# Side-chain swaps in a minibinder against a bacterial tetratricopeptide repeat protein

The starting design is a 78-residue minibinder that lays its first and third helices against a largely helical surface of its target, a bacterial tetratricopeptide repeat protein. All structures and changes in binding here come from prediction, not measurement.

Target sequence: MSTDDKKQEAMELVSKAYQHHMRGEVDRAIELYSKSLELHRTPEAYTYRGWARSFQKDFDAAIADCHRAIDLDPEYGNPYNDIGAYYLELGQYEDTIPWLHMALKAKRYESYCYPHYNLGRVYEALDKLELALDHYRSAVLENPGYALAVKAVERVKEKLSVCSRG

Starting design: MLSQSEQADVLGELRQKLFNLYKEVKDDGADAEEIIQKIKDLLQEVLDMPEVSPAAKRAGLFYANKYISKVEEADRAR

Predicted structure:
Amino acid sequence: MSTDDKKQEAMELVSKAYQHHMRGEVDRAIELYSKSLELHRTPEAYTYRGWARSFQKDFDAAIADCHRAIDLDPEYGNPYNDIGAYYLELGQYEDTIPWLHMALKAKRYESYCYPHYNLGRVYEALDKLELALDHYRSAVLENPGYALAVKAVERVKEKLSVCSRG
Amino acid sequence: MLSQSEQADVLGELRQKLFNLYKEVKDDGADAEEIIQKIKDLLQEVLDMPEVSPAAKRAGLFYANKYISKVEEADRAR
Repeated sequence: MSTDDKKQEAMELVSKAYQHHMRGEVDRAIELYSKSLELHRTPEAYTYRGWARSFQKDFDAAIADCHRAIDLDPEYGNPYNDIGAYYLELGQYEDTIPWLHMALKAKRYESYCYPHYNLGRVYEALDKLELALDHYRSAVLENPGYALAVKAVERVKEKLSVCSRG
Repeated sequence: MLSQSEQADVLGELRQKLFNLYKEVKDDGADAEEIIQKIKDLLQEVLDMPEVSPAAKRAGLFYANKYISKVEEADRAR
């Protein structure tokens, strides 16, 4: 099998794995992502497999896959954001911050709304509401259609209004 | 204290230096024990910075441990 044939088959396996993942068939998705990575290692496939592993609450394995993606392309922003999101799920709020800022500096990343939104979540959890609002607003500026960020702006503005009345 | 953007720059620079040191072992046949010591020295420079947060220092430690493991793996493969 030629290198181009291996790359094409690996891409098809990622697509198939993603469809299984979206149907809730997480074990099958991980198997197919792993087969894809045996044929052709890509940062995207590692990131997707890590994401599938997070659905099994295996955050150590998910983070390890993110690091494998970073090894292949340190300018790919998705795995940095995902590490931050996984630390958020673990309740390790301060540990998210350097990873999310590395995502904001990544040159191959188009979704800066996500690390801003996640920084908003971190600062909200730390009760640093003004800083949380700043980041949620940045997420909306990056993607005005980001419903979660829009709702978060309204929620935090209400929290700040209540605090100022007290 | 450095801004969070400046701390991300510190971590990015550390990672790149560690990657380059690993490549010296993998590609150029450099002495693994000497390179591991250089990795530890670069990490210690970051750990000694009072202007870098504990969380960023933990991220730096994670990078250093990872590249030490990669250097050891490359050395065993020779």

In the middle of the interface, binder Ala8, Leu11, Ala55, Ala59 and Tyr63 cover a nonpolar patch formed by target Pro98, Trp99 and Met102. Salt bridges surround it, joining binder Asp9 to target Lys105, binder Arg58 to target Asp95, and binder Lys66 and Lys70 to target Asp71.

Each trial makes one swap in the current lead, the best binder so far, and is compared with it.

## Trial 1

What does isoleucine in place of Arg15 do on helix 1?

Prediction: The swap diminishes binding. Arginine rests against target Pro74, whereas the variant cannot be placed reliably on the target. A short, branched side chain may lack the necessary reach.

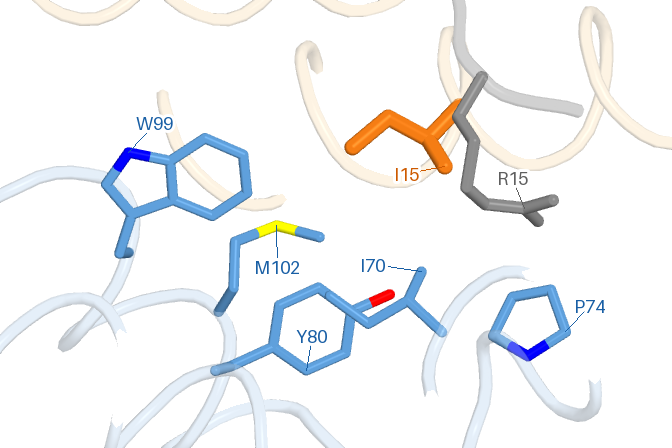
Isoleucine (orange) in place of Arg15 (gray), with target Ile70, Pro74 and Tyr80 in blue. Here and below, any dashes link polar atoms that lie close in one sampled model; the text counts only contacts that most of the models share.

## Trial 2

What about lysine in place of Arg15, keeping the charge?

Prediction: The effect on binding is negative, and no dependable pose emerges. Charge alone seems insufficient beside target Pro74, so arginine's length or flat guanidinium group may matter.

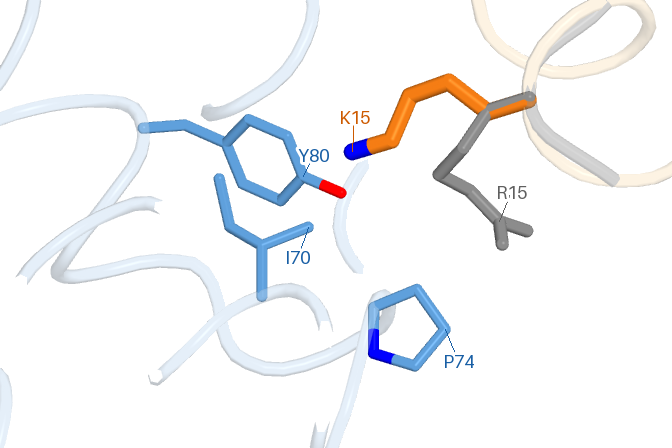
Lysine in place of Arg15, overlaid on the earlier pose beside target Ile70, Pro74 and Tyr80.

## Trial 3

On helix 3, how does glutamine in place of Arg58 fare?

Prediction: Binding is expected to diminish. Arginine forms a salt bridge with target Asp95, which neutral glutamine cannot reproduce. That is the likely cost, although the variant's placement is uncertain.

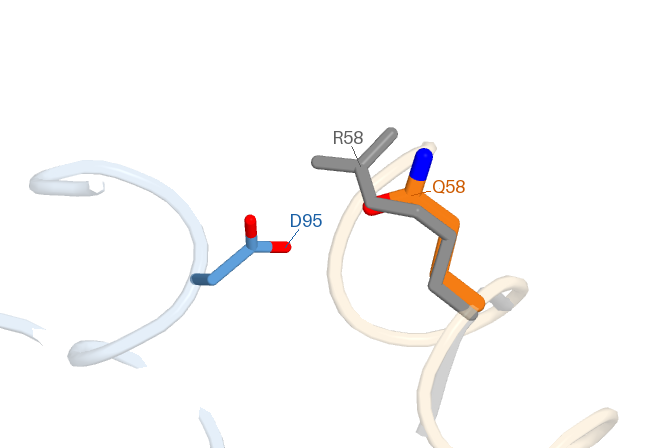
Glutamine in place of Arg58, overlaid on the earlier pose beside target Asp95.

## Trial 4

What happens with tryptophan in place of Leu11, on helix 1?

Prediction: The effect is negative. Leucine sits against target Met102, while the variant has no well-defined pose. The bulky indole ring may not fit that space.

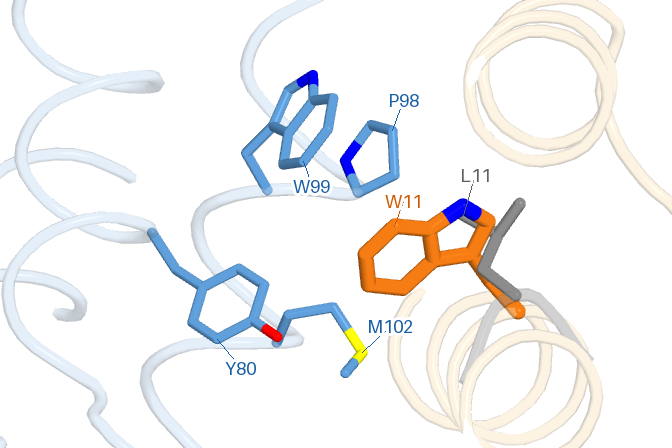
Tryptophan in place of Leu11, with target Tyr80, Pro98, Trp99 and Met102.

## Trial 5

And methionine in place of Leu11?

Prediction: This swap also diminishes binding, leaving the new contacts unclear. Methionine is nonpolar and similar in size, which suggests that leucine's shape matters against target Met102.

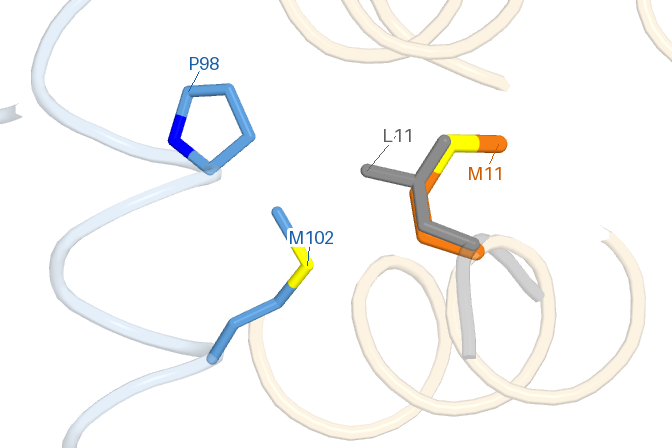
Methionine in place of Leu11, overlaid on the earlier pose beside target Pro98 and Met102.

## Trial 6

How does helix 3 respond to asparagine in place of Phe62?

Prediction: Computed binding diminishes, so the starting design remains the current lead. The phenyl ring leans on target His67, and a polar amide may be a poor substitute there. The variant's pose is too uncertain to confirm this.

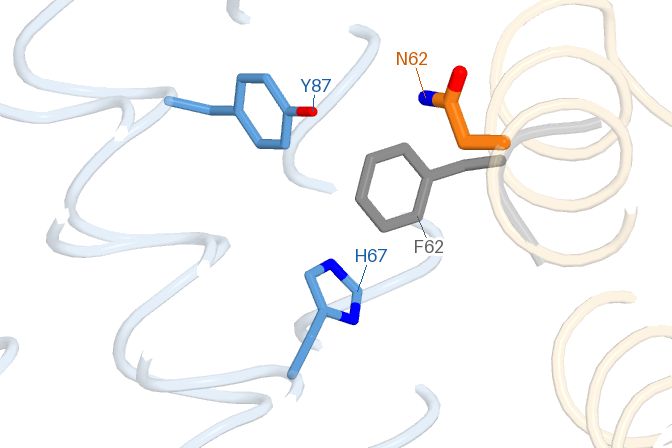
Asparagine in place of Phe62, overlaid on the earlier pose beside target His67 and Tyr87.

## Trial 7

One position along, what does methionine in place of Tyr63 do?

Prediction: It boosts binding, and this variant becomes the current lead. Tyrosine touches target Trp99 and Met102. Methionine keeps only the Trp99 contact, but binder Tyr67 gains a hydrogen bond to target Asp71. A slimmer, flexible side chain may let helix 3 settle more comfortably.

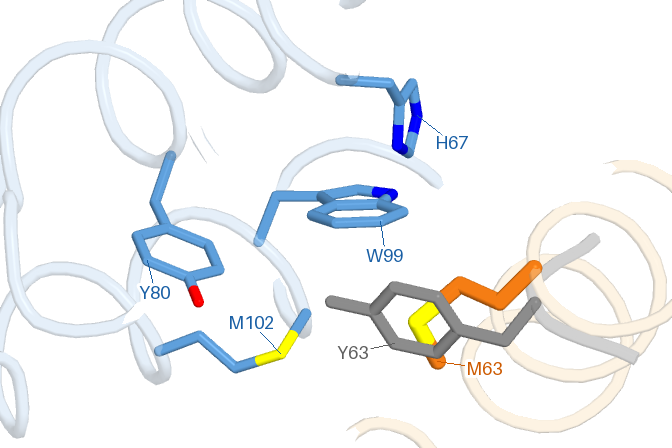
Methionine in place of Tyr63, with target His67, Tyr80, Trp99 and Met102.

## Trial 8

What follows from isoleucine in place of Ala59, a turn earlier on helix 3?

Prediction: The effect is strongly negative. Alanine's methyl group lies against target Trp99, and the variant finds no convincing fit. The extra bulk probably holds the helix away from the target.

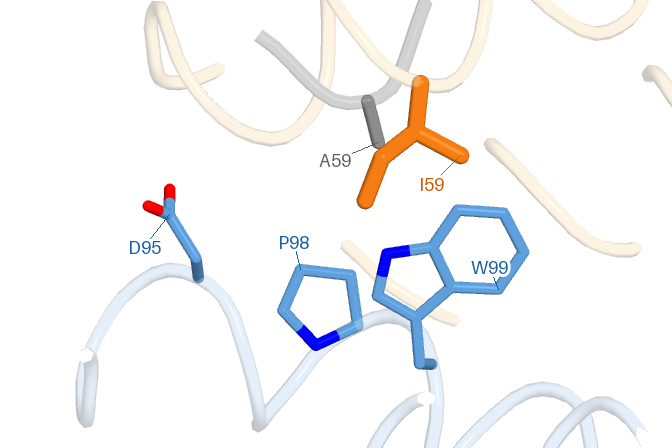
Isoleucine in place of Ala59, with target Asp95, Pro98 and Trp99.

## Trial 9

Near the start of helix 1, how does lysine in place of Gln4 compare?

Prediction: Binding is expected to diminish. Glutamine lies along target Ile97 and His101, but lysine's contacts cannot be assigned with confidence. A charge may suit this partly nonpolar spot less well than a neutral amide.

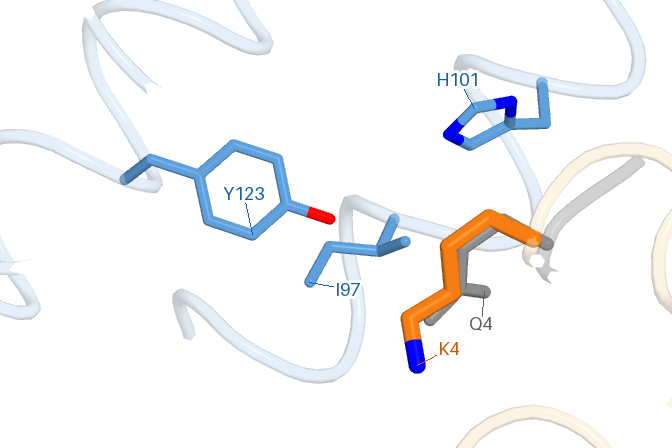
Lysine in place of Gln4, with target Ile97, His101 and Tyr123.

## Trial 10

What is the effect of valine in place of Leu11?

Prediction: Modelled binding diminishes sharply, with no trustworthy pose. Valine may fall short of target Met102, and it is less suited to helices. All the swaps at this position point to a preference for leucine's size and shape.

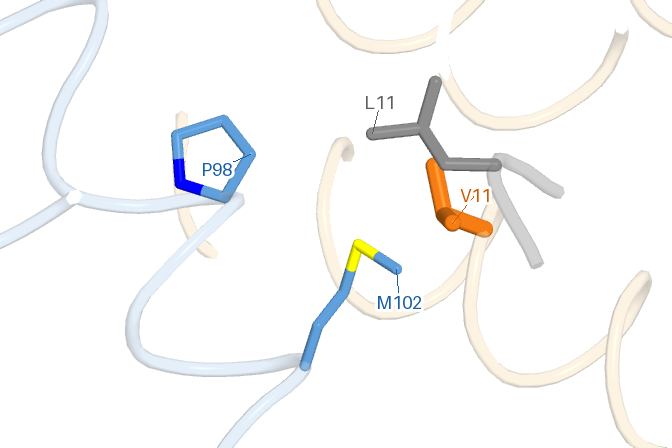
Valine in place of Leu11, with target Pro98 and Met102.

## Trial 11

What does tyrosine in place of Lys66 do on helix 3?

Prediction: It boosts binding greatly and joins Met63 in the current lead. Before this swap, lysine rests on target His67. Tyrosine keeps that contact and hydrogen-bonds to target Asp71, so its ring and hydroxyl plausibly both contribute. Elsewhere, binder Arg15 now touches target Ile70, and binder Met63 reaches target Met102.

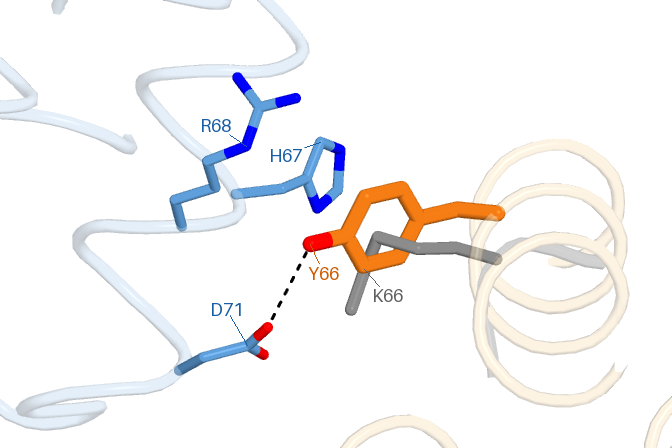
Tyrosine in place of Lys66, with target His67, Arg68 and Asp71.

## Trial 12

How does glutamate in place of Ala59 fare?

Prediction: The negative effect is large. Alanine fits against target Trp99, whereas the variant has no clear placement. Glutamate probably forces both bulk and charge into a tight, nonpolar space.

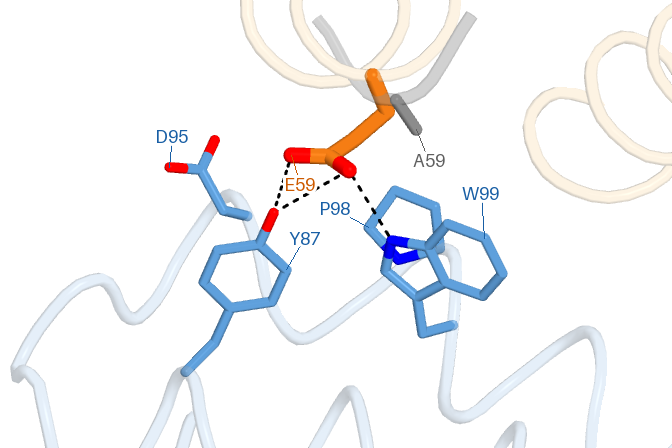
Glutamate in place of Ala59, with target Tyr87, Asp95, Pro98 and Trp99.

## Trial 13

And threonine in place of Ala59?

Prediction: The swap diminishes binding, so alanine stays. Threonine touches target Pro98 as well as Trp99, and binder Arg15 gains hydrogen bonds to target His67. These added contacts do not explain the loss. Like isoleucine and glutamate, threonine may simply be too large here.

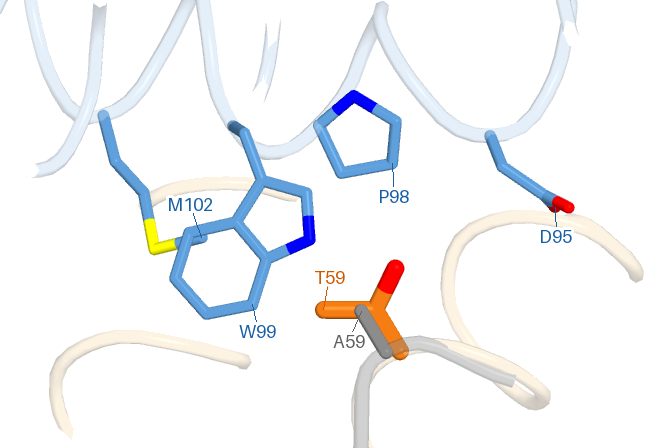
Threonine in place of Ala59, with target Asp95, Pro98, Trp99 and Met102.

## Trial 14

What happens with alanine in place of Phe62?

Prediction: The effect is strongly positive, and the swap enters the current lead. Phenylalanine presses on target Ile63 and His67, while alanine only grazes target Tyr87. However, binder Arg15 gains hydrogen bonds to the backbone and side chain of target His67, and binder Ala59 reaches target Pro98.

Removing the ring may allow a closer approach. Asparagine also removes it yet ranks worse in an earlier design, so the benefit may require a very small nonpolar residue, or the presence of binder Met63 and Tyr66.

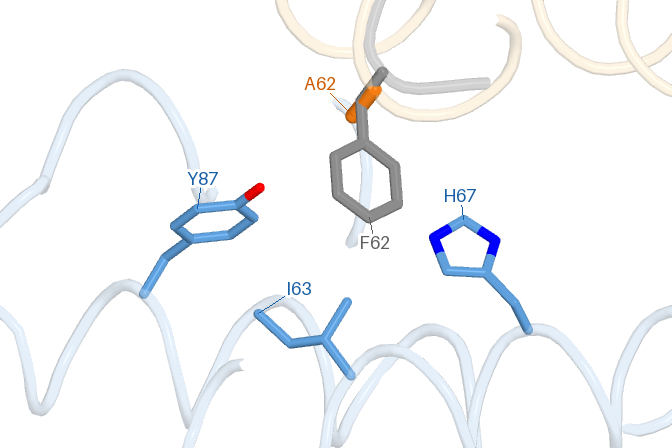
Alanine in place of Phe62, with target Ile63, His67 and Tyr87.

## Trial 15

On helix 1, what does aspartate in place of Ser5 do?

Prediction: Computed binding is essentially unchanged, and serine stays. Its hydrogen bond to target Lys105 gives way to a salt bridge and packing, and binder Ala8 also touches that lysine. The cost of stripping water from the charges may offset their attraction.

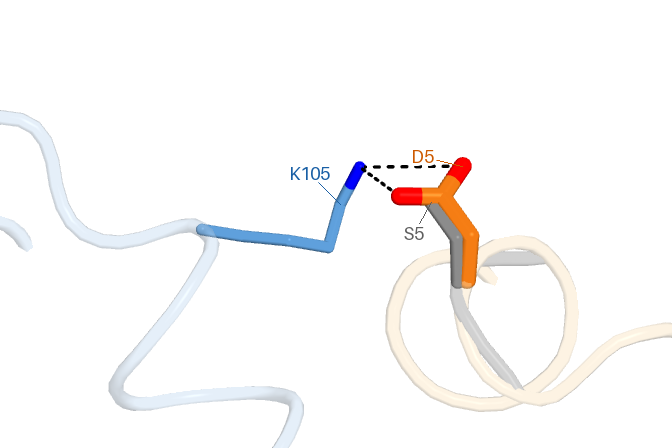
Aspartate in place of Ser5, with target Lys105.

## What this target wants from a binder

The best design overall carries methionine in place of Tyr63, tyrosine in place of Lys66 and alanine in place of Phe62. It is predicted to bind far better than the start, with a confidently modelled interface.

Final design: MLSQSEQADVLGELRQKLFNLYKEVKDDGADAEEIIQKIKDLLQEVLDMPEVSPAAKRAGLAMANYYISKVEEADRAR

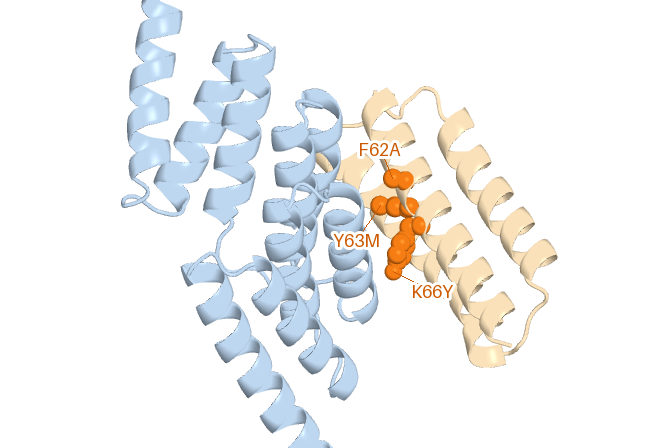
The whole final complex, with the target pale blue, the binder pale orange and side chains that differ from the start as orange spheres.

Over target Pro98, Trp99 and Met102, the predictions favor closely fitted nonpolar side chains: leucine at binder position 11, alanine at 59 and methionine at 63. Around target His67 and Asp71, they favor side chains that both pack and hydrogen-bond, namely binder Arg15, Tyr66 and Tyr67, with a small alanine nearby at 62. In the final model, Arg15 supplies the salt bridge to target Asp71, while binder Lys70 lies near the like charge of target Arg68, a possible liability that no trial tests.

At the edges, the predictions favor keeping binder Arg58 opposite target Asp95 and neutral Gln4 against target Ile97 and His101. Binder position 5 accepts serine or aspartate. The changes they disfavor most are a large side chain at 59 and valine at 11, and they also argue against shortening either Arg15 or Arg58.